User: The target is a STAS domain-containing protein from an unclassified Streptomyces.

Target sequence: MTDQNDSPSRKDRTSTEPGRIRVVGALDQDSVSDGFVQAWLWQQTIRPDGPAEIVVDLDGCTFCDSTGLNILLQARREAVAHGRTVRLVSPRPQLVRILRRTGTIDLFSISLIPTPPAA

Starting minibinder: SEEEEEYEEINELWPELHEIIKSKAKSKEEALRVVREILRRYGKVTEEEIESIVRAASTAKNLGLILMIAYRQLLENAERRRRRQ

Structure prediction before any mutation:
């Protein structure tokens, strides 16, 4: 018999750094109910010395519902009010379709280019 | 200058506050207590300002909104201090 294969590993989780958030997992009503993603995005958009562009890395975002979309749209609305933009990086095809269907895709700077393989 | 240092300190402090509240606070009361404690440690706001910030944040529907409201109020207070000078 082999050793157990279910050893805990560190799960990649939503993480932040100045001007950039990497979303991991769902961006939906359940995962954002505590408001932390929304609060961080809003703080970056309103800080006086904030970046001209707030980056939302969505490569690890596996699901986004209407609540998650509204959070992105609200962050963009606040960014415009402060002369800034929101850039979406590697959104999954389903989110891209939603952005196109709702007519909101042009509100963001979007990077769809695959990231080169990491060493 | 003291204003540049203040913004740098706020921006270094806030990720810590965010993480503490996310990992430890189980209620609004706990989150507001943490906000009050961190702002006292920050030391650039008066007790009156702290209570005003906490009161505004107490209207929040969730813990993240507490953080958002508190940050906004802190920035507004810093802006007011600049204009009065």
């Amino acid at each position: 018999m082999t050793d157990q294969n279910d050893s805990p590993s560190r799960k990649d989780r939503t993480s932040t750094e100045p001007g950039r958030i990497r979303v991991v997992g769902a961006l939906d009503q359940d995962s954002v109910s505590d408001g932390f993603v929304q609060a961080w995005l809003w703080q970056q958009t309103i800080r006086p010395d904030g970046p001209a562009e707030i980056v939302v890395d969505l490569d690890g975002c596996t699901f986004c519902d209407s609540t998650g979309l509204n959070i992105l749209l609200q962050a963009r609305r606040e960014a415009v009010a402060h002369g800034r933009t929101v850039r979406l990086v590697s959104p999954r095809p389903q989110l891209v379709r939603i952005l196109r269907r709702t007519g909101t895709i042009d509100l963001f700077s979007i990077s769809l280019i695959p990231t080169p393989p990491a060493a | 200058s003291e204003e540049e240092e203040e913004y740098e300190e706020i921006n270094e402090l806030w990720p810590e506050l965010h993480e503490i509240i996310k990992s430890k606070a189980k209620s609004k009361e706990e989150a507001l207590r943490v906000v009050r404690e961190i702002l006292r440690r920050y030391g650039k706001v008066t007790e009156e300002e702290i209570e005003s910030i906490v009161r505004a944040a107490s209207t929040a529907k969730n813990l993240g909104l507490i953080l958002m409201i508190a940050y906004r109020q802190l920035l507004e207070n810093a802006e007011r201090r600049r204009r009065r000078q």

All structures here are computed models, and the binding outcomes are predicted from them rather than measured.

What does E79D do? The binder's E79, in helix 4, has no steady contact with the target.

Expert: It is predicted to be neutral, so the starting design remains the template. D79 makes no lasting contact either, which probably explains why a shorter side chain of the same charge matters little.

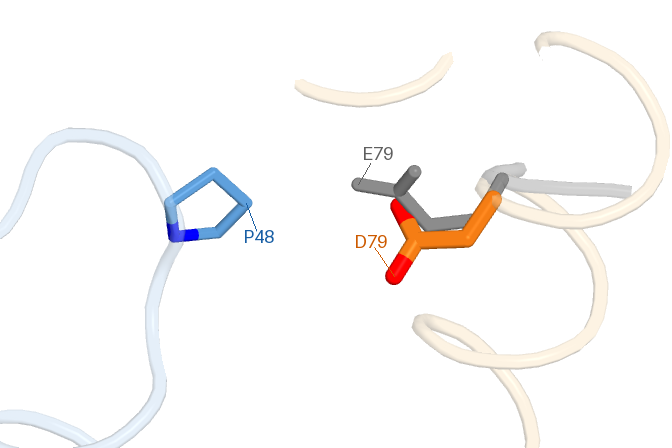
E79D and the target's P48, with the old side chain gray, the new one orange and the target blue. The close-ups each come from a single predicted structure, whose polar contacts are dashed; only those that persist from model to model count as bonds in the text.

User: And N77I? The binder's N77, in the same helix, also lacks a steady partner on the target.

Expert: This variant ranks better and becomes the template. I77 does not engage the target, and the binder's N11 loses its hydrogen bond to the target's D49. The contacts do not explain the gain.

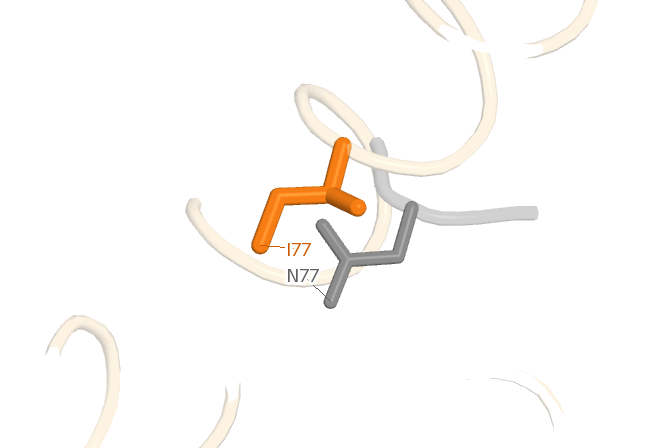
N77I, with no target residue near enough to draw.

User: What about G64A with L67F? In helix 4, G64 forms a backbone-to-backbone hydrogen bond with the target's D34, and L67 rests against the target's F36.

Expert: Predicted affinity falls sharply, and both are discarded. No reliable binding pose emerges. Added bulk at either position may crowd the interface, but the effects cannot be separated.

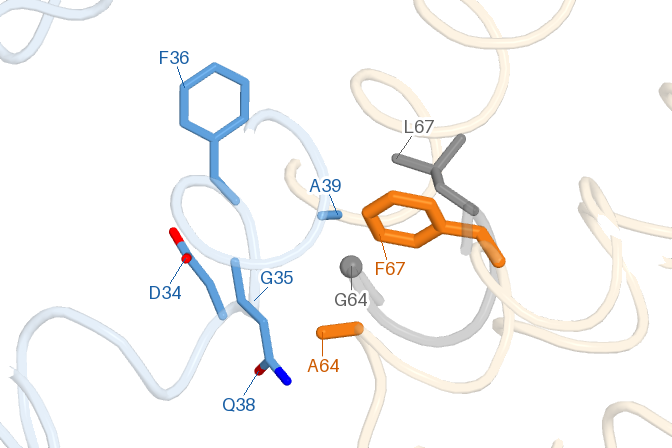
G64A and L67F beside target residues D34, G35, F36, Q38 and A39.

User: In helix 1, the binder's H18 touches the target's F36 and W40. How does H18F fare?

Expert: Predicted affinity rises, and F18 joins the template. It keeps both aromatic partners, while the binder's W14 gains contact with the target's W40 and the binder's N11 hydrogen-bonds to the target's Q43. A nonpolar ring probably suits this aromatic patch better than polar histidine.

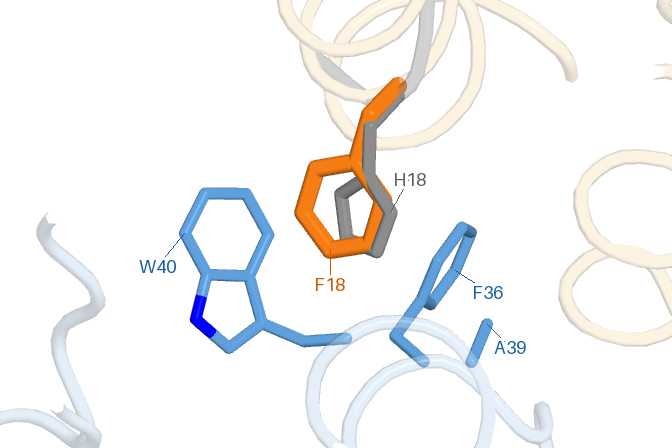
H18F with the target's F36, A39 and W40.

User: What if L67, which lies against the target's F36, changes alone, as L67Y?

Expert: That is predicted to be strongly deleterious, so leucine stays. Y67 trades F36 for the target's A39 and Q43, hydrogen-bonding to the latter. The binder's N11 loses the target's Q43 and R47, and its W14 loses the target's W40. The larger, polar ring seems to make its new bond at the expense of helix 1.

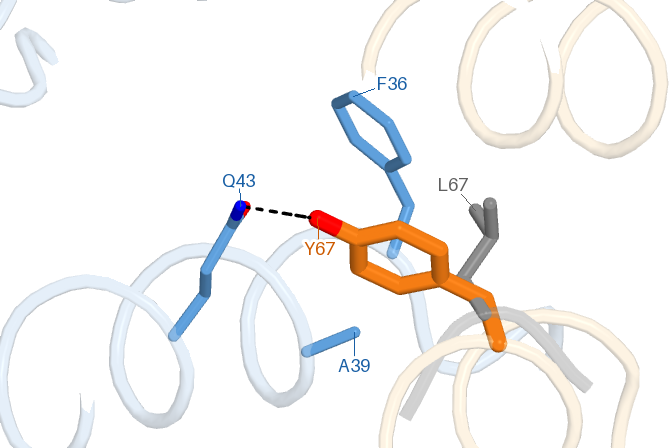
L67Y with the target's F36, A39 and Q43.

User: The binder's M68, in helix 4, contacts the target's A39 and W42. What comes of M68V?

Expert: It ranks worse and is not kept. Valine touches the same residues, so the partners alone give no explanation. A short, branched side chain may fill the space less well, and valine is generally less favorable in helices.

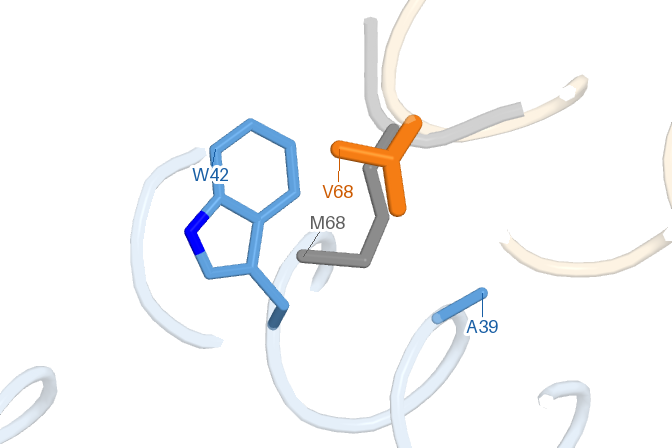
M68V next to the target's A39 and W42.

User: How about W14S with Y71S? W14 in helix 1 meets the target's A39, W40 and Q43, and Y71 in helix 4 meets the target's W42, Q43, I46 and R47.

Expert: The pair is expected to hurt badly, and the template is unchanged. The binder can no longer be placed with confidence. Swapping large aromatics for serine probably removes much of the packing along the target helix, though each substitution's share is unknown.

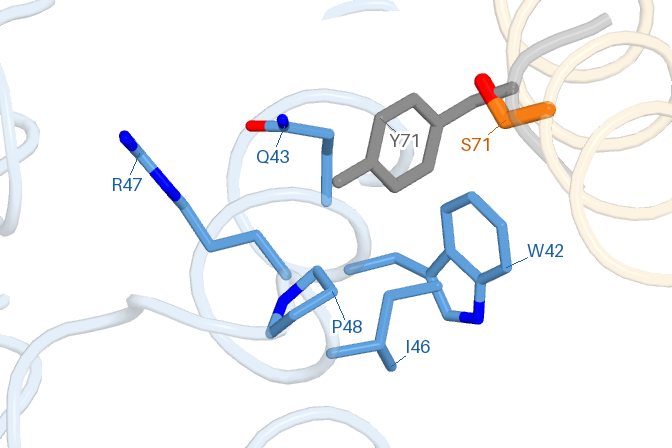
Y71S, with the variant laid onto the template's pose, near the target's W42, Q43, I46, R47 and P48.

User: R72, in the binder's helix 4, leans on the target's W42. What does R72Q do?

Expert: Predicted affinity decreases, so arginine stays. Q72 has no steady target contact, although the binder's N62 gains a hydrogen bond to the backbone of the target's S33. Arginine's length and positive charge plausibly suit the tryptophan ring better.

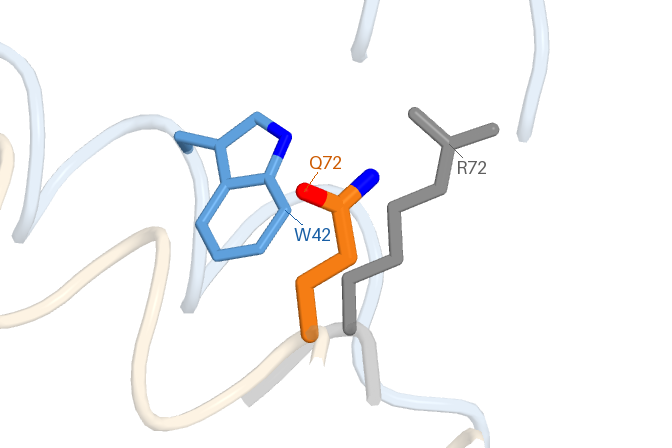
R72Q and the target's W42.

User: And K22F, where the helix 1 lysine touches the target's F36?

Expert: Predicted affinity is about the same, and the template keeps K22. The pose shifts, with F22 against the target's D34, G35 and F36. Other contacts appear, including a backbone hydrogen bond from the binder's L63 to the target's D34, but binder residues N11 and W14 lose contacts. Gains and losses may cancel.

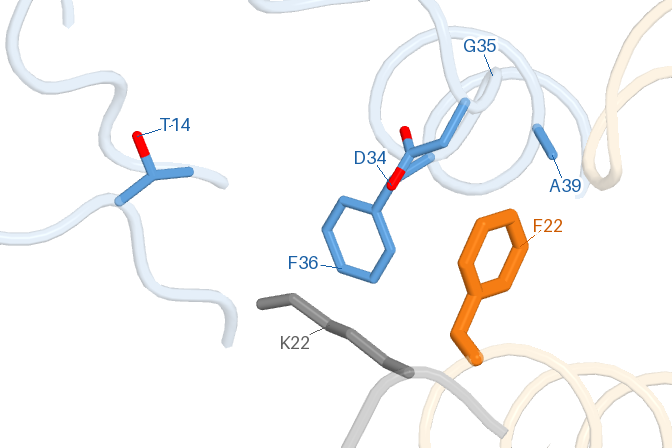
K22F among the target's T14, D34, G35, F36 and A39.

User: What about M68L, at the methionine that contacts the target's A39 and W42?

Expert: This variant ranks far worse and is dropped. L68 retains only W42, the binder's Y71 loses that same tryptophan, and the binder's N11 loses its bond to the target's Q43. Together with M68V, this suggests that flexible, unbranched methionine fits where branched side chains do not.

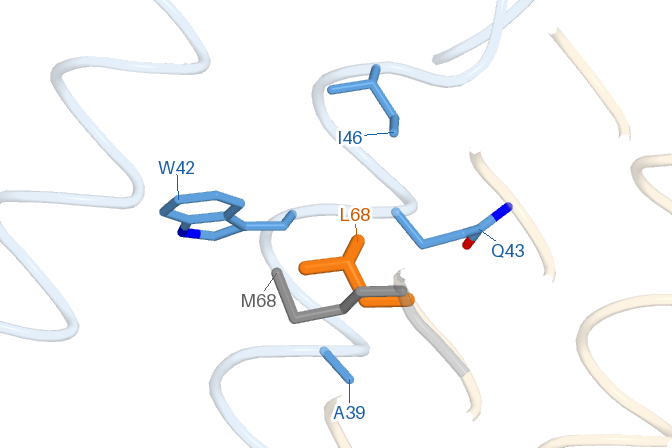
M68L with the target's A39, W42, Q43 and I46.

User: What happens with N11D and P15V in helix 1? N11 hydrogen-bonds to the target's Q43 and touches its R47, while P15 has no steady target contact.

Expert: Predicted affinity increases greatly, and both enter the template. D11 keeps the old contacts and adds a salt bridge to R47, while V15 reaches the target's W40. The binder's N62 bonds to the target's S33 backbone, and the binder's E4 comes near the target's like-charged D49. Charge pairing, new hydrophobic contact and removal of a proline from a helix could all contribute.

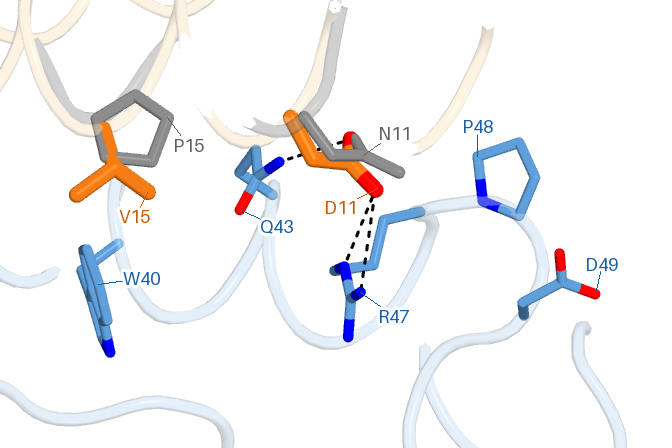
N11D and P15V with the target's W40, Q43, R47, P48 and D49.

User: And I21W with N62R? I21 in helix 1 touches the target's F36, and the loop residue N62 bonds to the target's S33 backbone and rests on its D34.

Expert: Predicted affinity falls steeply, so neither is carried forward. The modeled complex is too uncertain to read contacts from. Both replacements are larger, and either might obstruct the approach to the target.

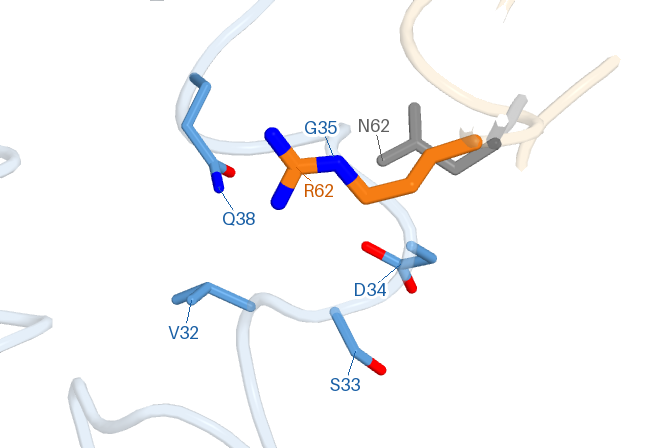
N62R, with the variant superimposed on the template's pose, near the target's V32, S33, D34, G35 and Q38.

User: How do L63I and Y71M do in helix 4? L63 touches the target's F36, while Y71 spans the target's W42, Q43, I46 and R47 and hydrogen-bonds to Q43.

Expert: They rank far worse, and the template stands. There is no dependable pose. Methionine lacks tyrosine's ring and hydroxyl, and isoleucine branches closer to the backbone than leucine, so either could be responsible.

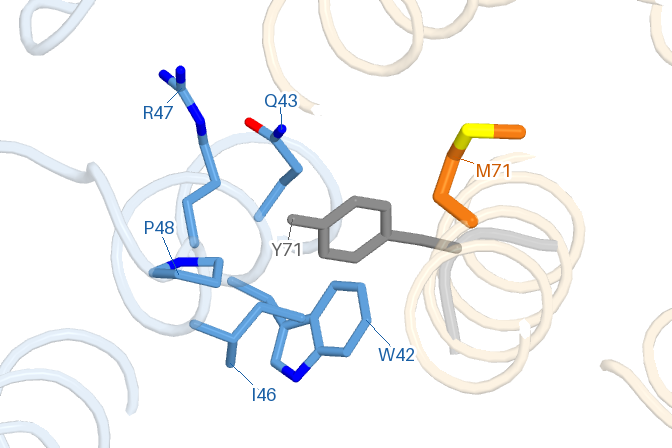
Y71M with the target's W42, Q43, I46, R47 and P48.

User: What about L67M with L75I? These helix 4 leucines contact the target's F36 and P48, respectively.

Expert: The combination is predicted to be highly deleterious, and both leucines stay. The model finds no convincing placement for the binder. Since both substitutions preserve hydrophobicity, shape probably matters at one position or both.

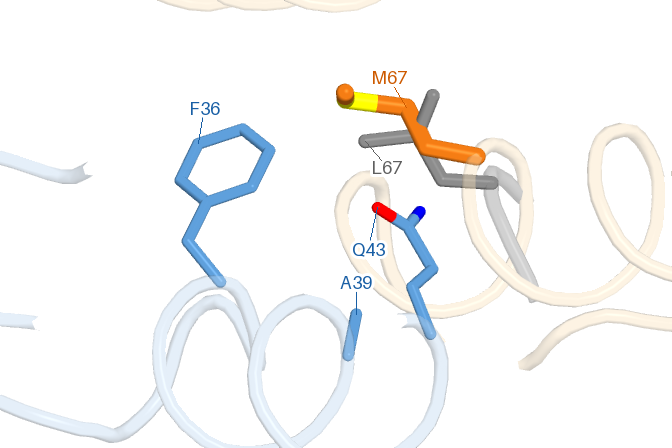
L67M beside the target's F36, A39 and Q43.

User: The binder's D11 hydrogen-bonds to the target's Q43 and lies against its R47 in a salt bridge. What does D11S do?

Expert: It is expected to hurt considerably, so D11 remains. Serine gives up those contacts for a hydrogen bond to the target's D49. The binder's E4 is no longer near D49, and its L75 loses the target's P48. This supports a major role for the aspartate, probably through charge pairing, without showing what P15V contributes.

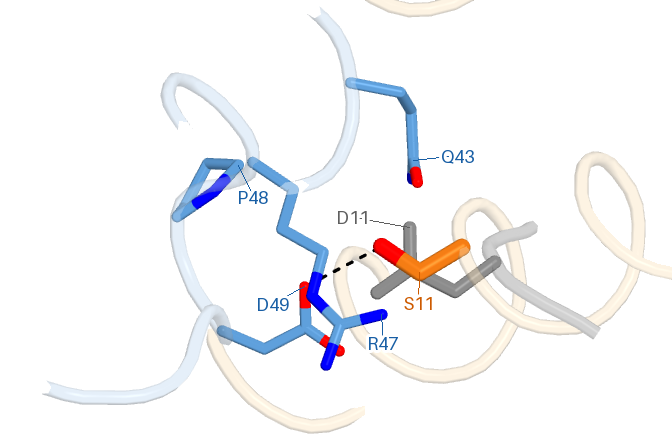
D11S with the target's Q43, R47, P48 and D49.

User: And E4S with I21F in helix 1? E4 sits near the target's D49, which is also negative, and I21 touches the target's F36.

Expert: Predicted affinity decreases, and neither is adopted. S4 only grazes D49, and F21 still meets F36. Any relief from charge repulsion may be outweighed by a poorer fit of the ring, but neither substitution is tested alone.

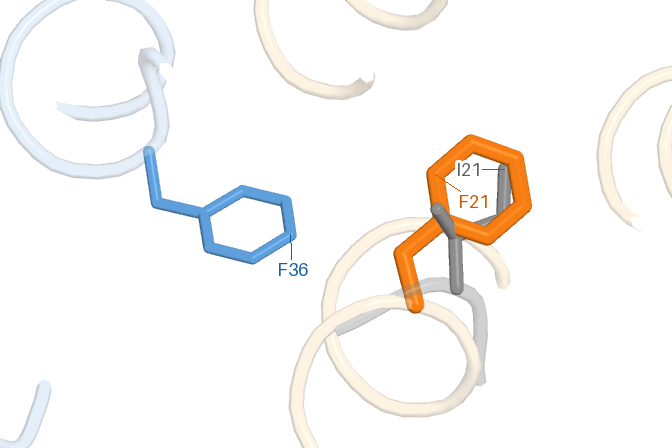
I21F and the target's F36.

User: Which design is best overall, and what does this target want from a binder?

Expert: The best carries N11D, P15V, H18F and N77I. It ranks far better than the start, and its interface is modeled with confidence.

Its sequence is: SEEEEEYEEIDELWVELFEIIKSKAKSKEEALRVVREILRRYGKVTEEEIESIVRAASTAKNLGLILMIAYRQLLEIAERRRRRQ

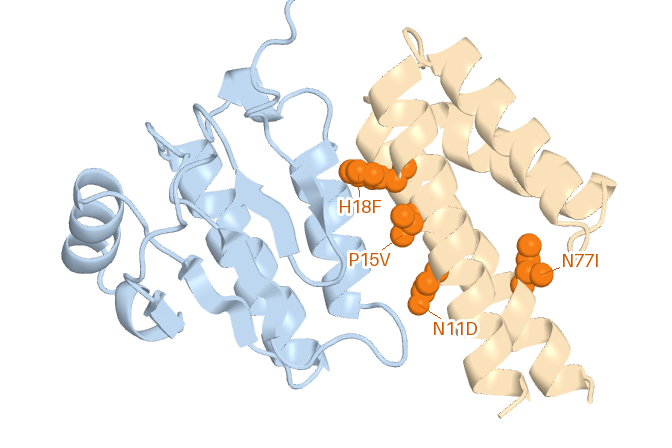
The whole final complex, with the target pale blue, the binder pale orange and side chains that differ from the start as orange spheres.

The predictions favor a binder whose helices 1 and 4 cover the target's hydrophobic F36, A39, W40, W42 and I46, with polar contacts alongside. In helix 1, they favor aspartate at 11 for the target's R47 and Q43, and phenylalanine at 18 for its F36 and W40. In helix 4, they favor leucine at 67 against the target's F36, methionine at 68 across its A39 and W42, and arginine at 72 on W42. Isoleucine at binder position 77 is favored without an evident contact.

Evidence for other binder positions comes from paired substitutions and is less certain. It points to large aromatics at 14 and 71, valine at 15, glycine at 64 for the backbone bond to the target's D34, and the existing aliphatic residues at 21, 63 and 75.

The predictions disfavor serine at 11, tyrosine at 67, valine or leucine at 68 and glutamine at 72, and possibly extra bulk at 21, 62 or 64. They also caution against judging a substitution by its new contacts alone, since these can come at the cost of existing ones.